The target was the cold-shock domain of human protein lin-28 homolog B: RGTGHCKWFNVRMGFGFISMINREGSPLDIPVDVFVHQSKLFMEGFRSLKEGEPVEFTFKKSSKGLESIRVTGP

The starting binder was an antibody Fv: VH: EVQLVQSGAEVKKPGSSVKVSCKASGGTIGFDATSWVRQAPGQGLEWMGAIFSIVDGANYAQKFQGRVTITADESTSTAYMELSSLRSEDTAVYYCARGFLSSMSLLYWGQGTLVTVSS VL: NFMLTQPHSVSESPGKTVTISCTRSSGDGKVKFVQWYQQRPGSAPTTVIYENSKRFSGVPDRFSGSIDSSSNSASLTISGLKTEDEADYYCQSQDDDLLYVVFGGGTKLTVL

The site lay mainly on β-strands, where the aromatic residues Trp8, Phe15, Phe17 and Phe35 were accompanied by polar ones such as Lys7, Asn10 and Asp33. Loops contributed Arg12, Met13, Glu51 and Lys64. The binder's heavy chain covered the phenylalanines and the stretch from Lys64 to Glu67, its light chain faced Asn10, Arg12, Met13 and Glu51, and both reached Lys7 and Trp8.

Binder residues carry the prefix H: (heavy) or L: (light), while target residues have none. Numbering runs sequentially along each chain shown and follows no antibody scheme. All complexes were modeled, and the binding outcomes were predicted from them, not measured. Each variant was built on and compared with the incumbent, the best design up to that point.

## Variant 1: L:F33L

In CDR-L1, L:Phe33 rested against Lys7 and Trp8. Its replacement with leucine was predicted to be neutral, and the starting design remained the incumbent. Leucine still touched Lys7 but no longer reached Trp8, while elsewhere H:Glu74 gained a salt bridge to Lys64. The aromatic ring appeared dispensable.

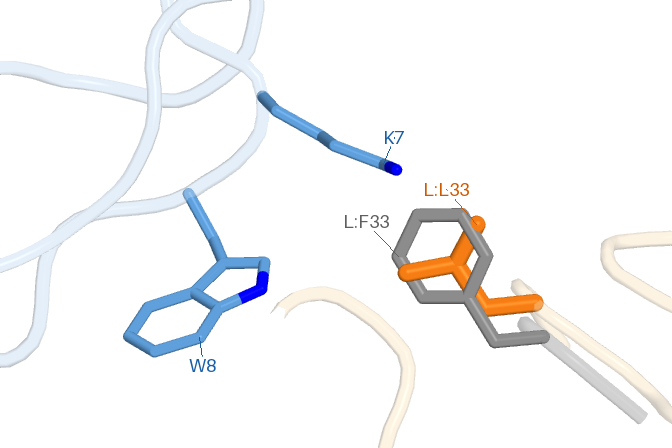
L:F33L beside Lys7 and Trp8, with the old side chain in gray, the new one in orange and target residues in blue. Here and below, any dashes link polar atoms that lie close in one sampled model; the text goes by what most predictions agree on, which may be fewer bonds.

## Variant 2: L:L99W

Tryptophan replaced L:Leu99, a CDR-L3 residue nestled among Trp8, Met13 and Phe15. The edit was predicted to be deleterious and was dropped. The indole kept those partners and added Asn10, so lost contacts did not explain the result. It may have been too bulky to fit comfortably.

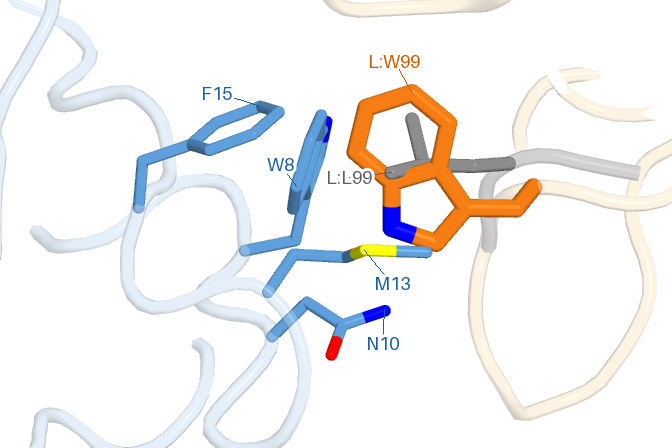
L:L99W with Trp8, Asn10, Met13 and Phe15.

## Variant 3: H:L101I

H:Leu101 of CDR-H3, which lay against Phe15 and Phe17, became isoleucine. A slightly deleterious effect was predicted, and leucine stayed. Isoleucine retained Phe17 but traded Phe15 for Trp8. Branching closer to the backbone probably made it a poorer match for the phenylalanine surface.

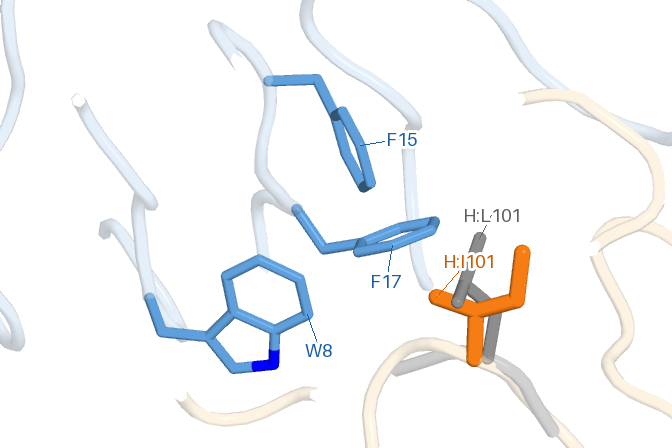
H:L101I with Trp8, Phe15 and Phe17.

## Variant 4: H:S102K

H:Ser102 in CDR-H3 hydrogen-bonded to Lys7 and Asp33, touched Phe17 and made a backbone hydrogen bond to Trp8. Lysine in its place was predicted to be deleterious and was not kept. It formed a salt bridge with Asp33 but brought positive charge close to Lys7, which parted from L:Phe33 and lost its salt bridge to L:Glu51. Crowding and repulsion plausibly outweighed the new ion pair.

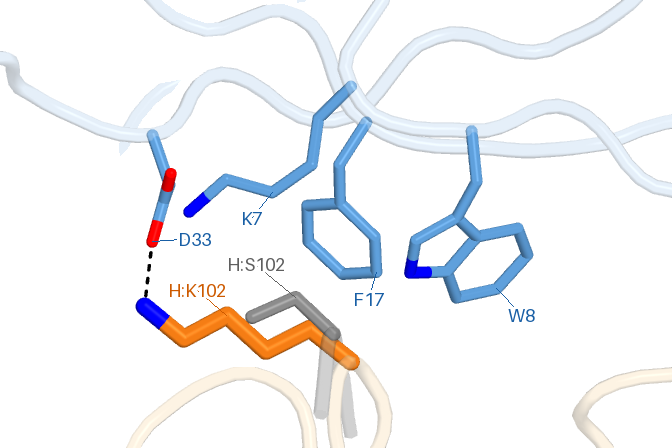
H:S102K with Lys7, Trp8, Phe17 and Asp33.

## Variant 5: H:F31W, H:S53Q, L:E51Y

H:Phe31 in CDR-H1 contacted Phe17, Phe35 and the Lys64 to Glu67 stretch. H:Ser53 in CDR-H2 made a backbone hydrogen bond to Lys64, and L:Glu51 in CDR-L2 paired with Lys7. Changing them to tryptophan, glutamine and tyrosine, respectively, was predicted to be deleterious, so the incumbent stood.

H:Trp31 kept most of the packing, but the backbone bond to Lys64 gave way to a hydrogen bond with the Leu66 backbone. H:Gln53 only grazed Lys64, and L:Tyr51 touched Lys7 without balancing its charge. Any of these changes could have contributed.

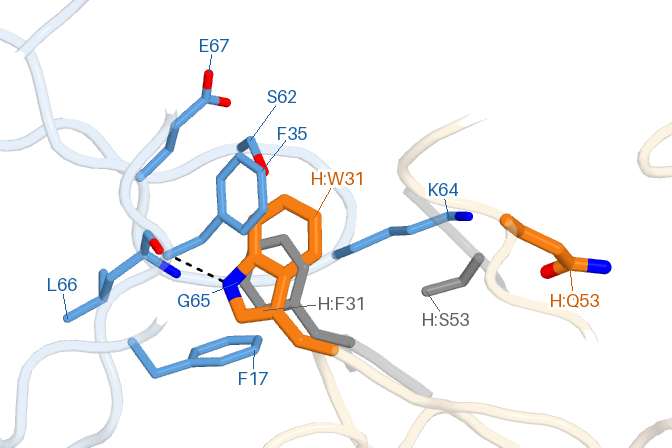
H:F31W and H:S53Q with Phe17, Phe35, Ser62 and Lys64 to Glu67.

## Variant 6: H:V55Y

H:Val55, touching Phe15 from CDR-H2, was enlarged to tyrosine. The prediction was neutral, and valine was retained. The ring extended to Phe35 and His37 as well as Phe15, while H:Phe31 lost touch with Leu66. There was apparently room for a larger residue but little to gain from it.

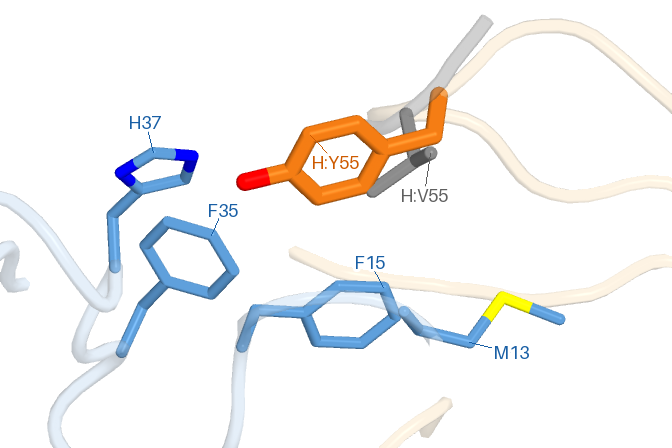
H:V55Y with Met13, Phe15, Phe35 and His37.

## Variant 7: H:S102Y

Tyrosine took the place of H:Ser102, the hydrogen-bonding partner of Lys7 and Asp33. This was predicted to be strongly deleterious and was discarded. The ring lay against Trp8 and Phe17, but the serine's side-chain hydrogen bonds vanished and Lys7 separated from L:Phe33 and L:Glu51. Aromatic packing seemed a poor exchange for that polar network.

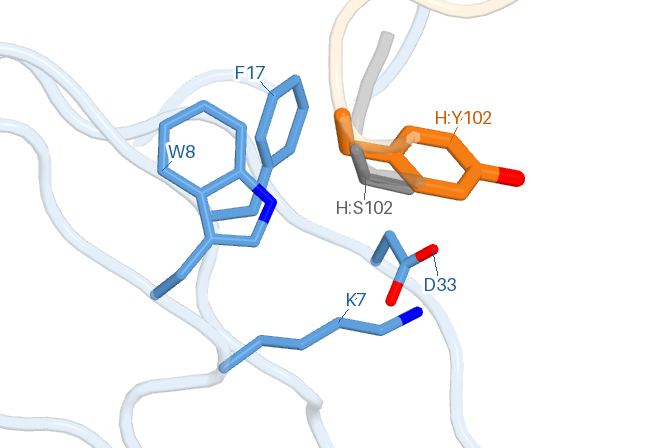
H:S102Y with Lys7, Trp8, Phe17 and Asp33.

## Variant 8: H:S53Q, H:S102K, L:Y100E

These edits altered H:Ser53 at Lys64, H:Ser102 at Lys7 and Asp33, and L:Tyr100 of CDR-L3, which only brushed Arg12. Together they were predicted to be neutral, and none was carried forward. H:Lys102 again paired with Asp33 close to the like charge of Lys7, while H:Gln53 and L:Glu100 had no lasting target contact. Since the lysine alone had been deleterious, the other edits apparently compensated, though the contacts did not make clear how.

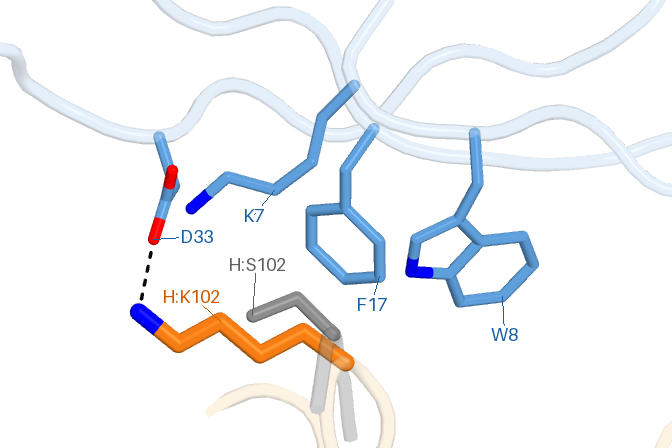
H:S102K in variant 8, with Lys7, Trp8, Phe17 and Asp33.

## Variant 9: H:I54V, H:A58T, H:F100Y

H:Ile54 in CDR-H2 leaned on Phe35, whereas H:Ala58 in the same loop and H:Phe100 in CDR-H3 had no consistent target partner. The combined edits were predicted to be neutral, leaving the incumbent in place. H:Val54 still reached Phe35 and the other new residues stayed unengaged, which suggested that a shorter side chain sufficed at H:54.

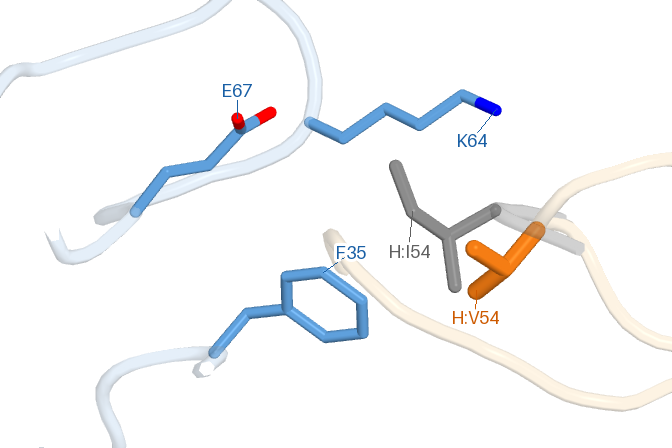
H:I54V with Phe35, Lys64 and Glu67.

## Variant 10: H:S102W

Here H:Ser102, which linked Lys7 and Asp33, became tryptophan. The predicted effect was strongly deleterious, and serine stayed. Tryptophan touched only Phe17, losing even the backbone hydrogen bond to Trp8, and the light chain's salt bridges to Lys7 and Glu51 disappeared. A large rigid ring probably could not fit without disturbing its neighbors.

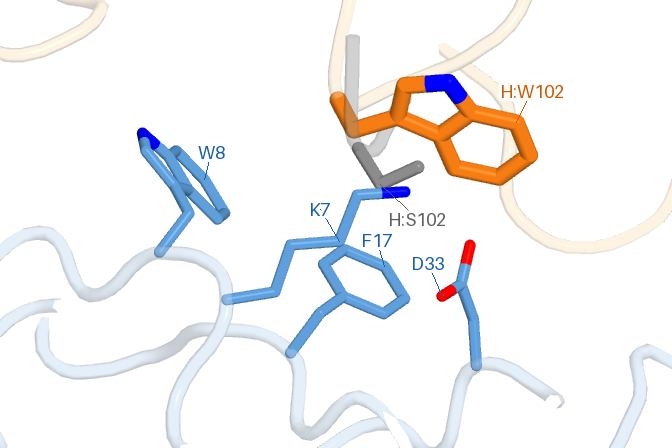
H:S102W with Lys7, Trp8, Phe17 and Asp33.

## Variant 11: L:F33R

Arginine was substituted for L:Phe33, the neighbor of Lys7 and Trp8. Predicted to be neutral, the edit was not adopted. Arginine gave up that packing for a salt bridge with the target's Glu51, and H:Glu74 paired with Lys64. The new ion pairs may have offset the loss, although the position may simply have been tolerant.

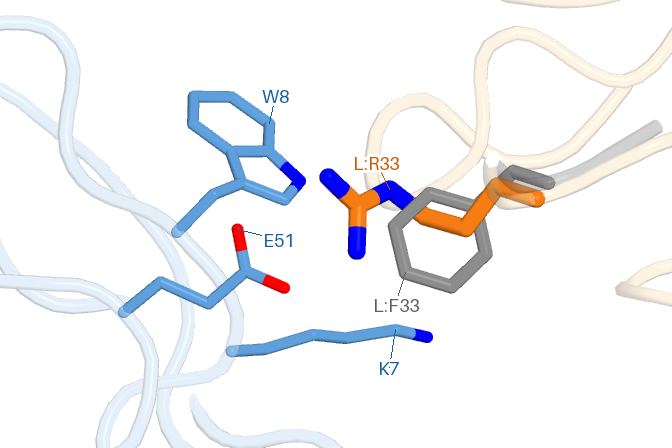
L:F33R with the target's Lys7, Trp8 and Glu51.

## Variant 12: L:L98V

L:Leu98 in CDR-L3 sat against Trp8. Shortening it to valine was predicted to be neutral, and the incumbent was unchanged. Valine preserved the Trp8 contact, which may have been enough. Elsewhere, L:Leu99 reached Asn10, while L:Asp97 lost its backbone hydrogen bond to Asn10 and L:Glu51 its salt bridge to Lys7.

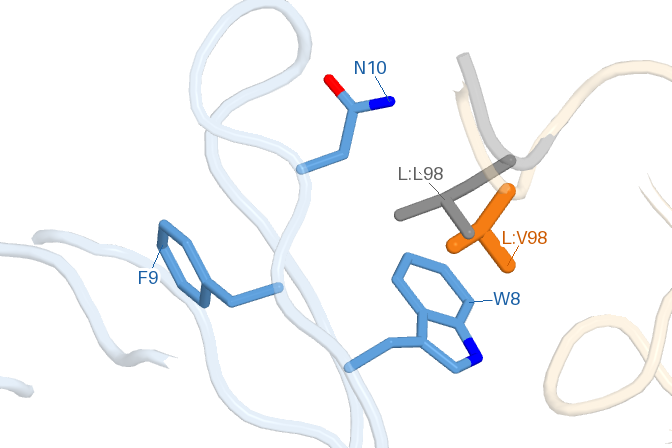
L:L98V with Trp8, Phe9 and Asn10.

## Variant 13: L:D96T

L:Asp96, a CDR-L3 residue with no stable hold on the target, was changed to threonine. The edit was predicted to be beneficial, and this variant became the incumbent. L:Thr96 settled against Trp8, which L:Leu98 no longer touched, and made a backbone hydrogen bond to Asn10. An uncharged side chain bearing a methyl group probably suited the indole better than a carboxylate, which is costly to remove from water.

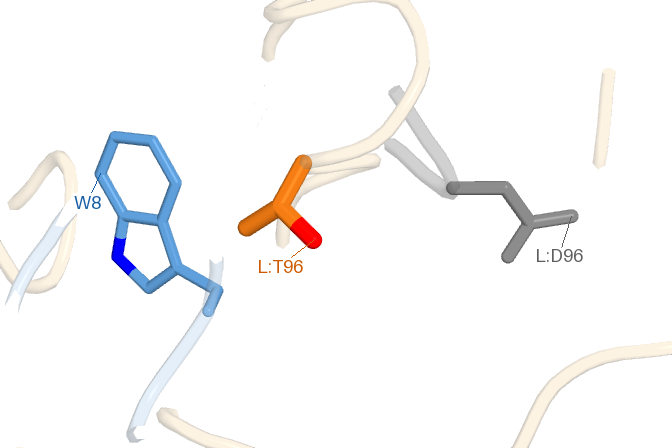
L:D96T beside Trp8, with the old binder superimposed on the new pose.

## Variant 14: H:I54L, H:S102Y, L:L99F

In the new incumbent, H:Ile54 touched Phe35, H:Ser102 bonded to Lys7 and Asp33, and L:Leu99 met Trp8, Met13 and Phe15. Editing them together was predicted to be strongly deleterious, and the set was dropped. H:Leu54 and L:Phe99 kept their predecessors' partners. H:Tyr102 hydrogen-bonded to Lys7 but not Asp33, H:Leu101 left Phe17, and H:Phe31 lost its backbone bond to Lys64. Variant 7 made the tyrosine the likeliest cause, without clearing the other edits.

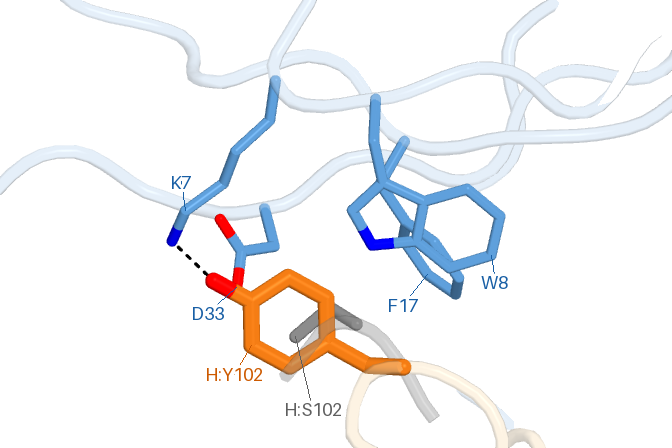
H:S102Y in variant 14, with Lys7, Trp8, Phe17 and Asp33.

## Variant 15: H:G30Q

H:Gly30 in CDR-H1 made only glancing contact with Lys64. Glutamine there was predicted to be slightly deleterious and was not retained. It lay along Lys64 and Gly65 and hydrogen-bonded to the Gly65 backbone, gains that did not account for the outcome. The loop may have benefited from glycine's conformational freedom.

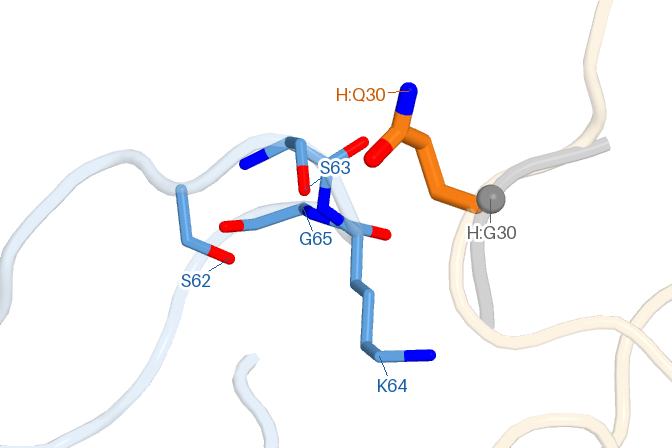
H:G30Q with Ser62, Ser63, Lys64 and Gly65.

## Variant 16: L:Q94M

Methionine replaced L:Gln94 of CDR-L3, which had no persistent contact with the target. A beneficial effect was predicted, and the edit joined L:D96T in the incumbent. L:Met94 reached Trp8, and H:Phe52 gained contact with Phe15. Similar to glutamine in length but nonpolar, methionine likely gave the indole a more complete hydrophobic surround.

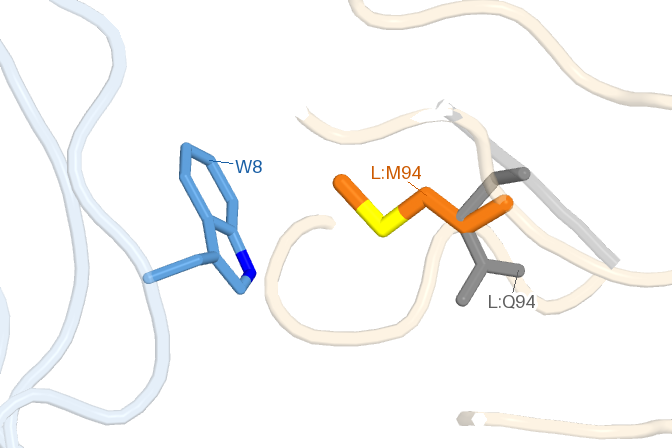
L:Q94M beside Trp8.

## Variant 17: H:I54V, L:F33L, L:Y100E

At this stage H:Ile54 contacted Phe15 and Phe35, L:Phe33 contacted Lys7 and Trp8, and L:Tyr100 was not engaged. The combination of valine, leucine and glutamate was predicted to be slightly beneficial, and all three entered the incumbent.

H:Val54 kept its packing, L:Leu33 touched only Lys7, and L:Glu100 remained unengaged. H:Phe52 left Phe15, and H:Ser102 lost its hydrogen bond to Lys7. These contacts offered no explanation for the small gain, and no single edit could be credited.

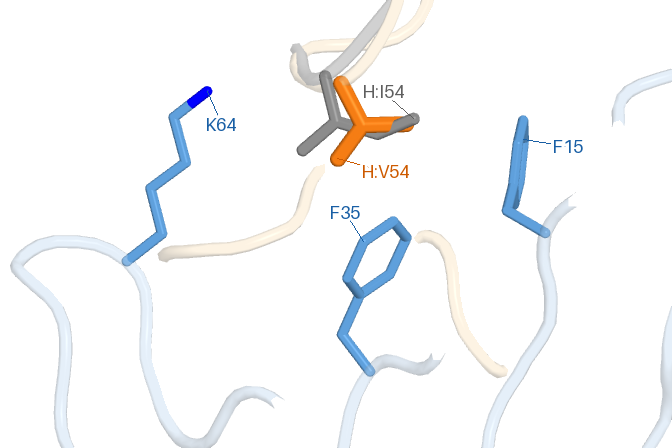
H:I54V with Phe15, Phe35 and Lys64.

## Variant 18: H:F31Y, L:E51Y, L:T96I

H:Phe31 spanned Phe17, Phe35 and Lys64 to Leu66, L:Glu51 now sat near the like-charged Asp33, and L:Thr96 engaged Trp8 and Asn10. Their joint replacement was predicted to be deleterious, so the incumbent held. H:Tyr31 added hydrogen bonds to Ser62 and the Leu66 backbone, L:Tyr51 bonded to Lys7 as L:Leu33 lost touch with it, and L:Ile96 kept the threonine's contacts. The cause was not evident. L:E51Y had also appeared in the deleterious variant 5, but neither variant isolated it.

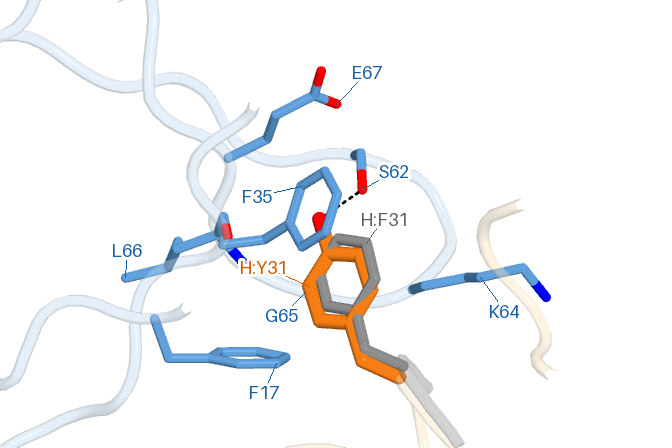
H:F31Y with Phe17, Phe35, Ser62 and Lys64 to Glu67.

## Variant 19: H:F31N

H:Phe31, with its broad packing and its backbone hydrogen bond to Lys64, was changed to asparagine. The edit was predicted to be neutral and was not carried forward. Asparagine's packing was limited to Phe17 and Gly65, but it kept the Lys64 bond and added one to the Leu66 backbone. L:Glu51 also regained its salt bridge to Lys7. Polar interactions may have made up for the missing ring.

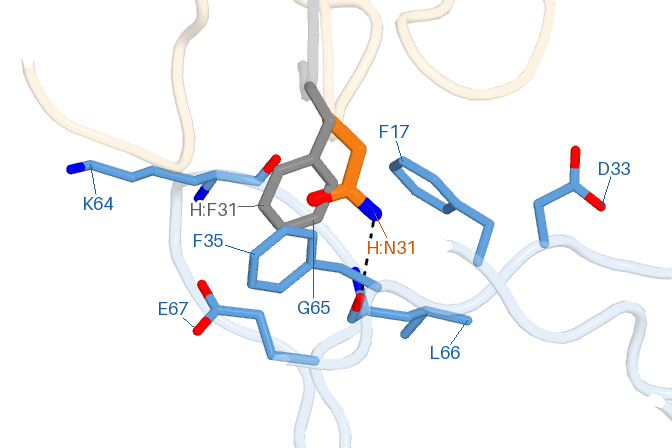
H:F31N with Phe17, Asp33, Phe35 and Lys64 to Glu67.

## The final design

The best design overall was variant 17, which carried H:I54V, L:F33L, L:Q94M, L:D96T and L:Y100E. Together these edits were predicted to be strongly beneficial relative to the start, and the interface was modeled with confidence.

Its sequence was: VH: EVQLVQSGAEVKKPGSSVKVSCKASGGTIGFDATSWVRQAPGQGLEWMGAIFSVVDGANYAQKFQGRVTITADESTSTAYMELSSLRSEDTAVYYCARGFLSSMSLLYWGQGTLVTVSS VL: NFMLTQPHSVSESPGKTVTISCTRSSGDGKVKLVQWYQQRPGSAPTTVIYENSKRFSGVPDRFSGSIDSSSNSASLTISGLKTEDEADYYCQSMDTDLLEVVFGGGTKLTVL

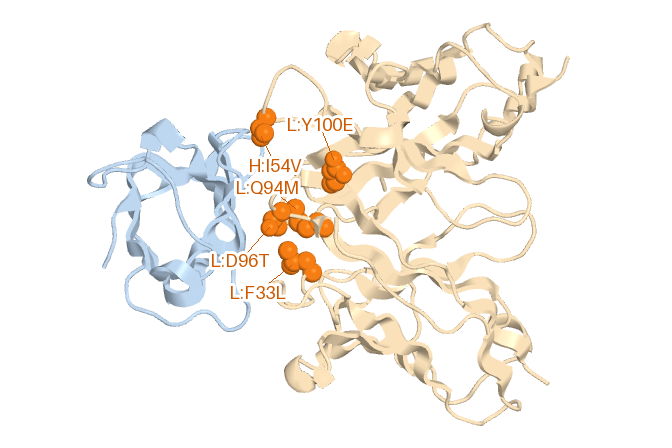
The final complex, with the target in pale blue, the binder in pale orange and side chains that differ from the start as orange spheres.

## What the target wanted from a binder

The predictions favored uncharged side chains of modest bulk around Trp8. The clearest gains came from threonine at L:96 and methionine at L:94, each bringing nonpolar surface to the indole from a previously unengaged position. Across the neighboring hydrophobic surface, leucine was preferred to tryptophan at L:99 and, slightly, to isoleucine at H:101.

At H:102 they favored a small polar residue, with serine hydrogen-bonding to Asp33 and through the backbone to Trp8. Aromatic rings there were the clearest thing to avoid, and lysine was tolerated only alongside other edits. H:31 carried the contact with the Lys64 region, where either phenylalanine or asparagine served, and glycine was slightly preferred to glutamine at H:30. Positions H:54, H:55, L:33 and L:98 allowed some variation. Added contacts alone were a poor guide to predicted binding, and no variant that introduced a large aromatic side chain improved on its incumbent.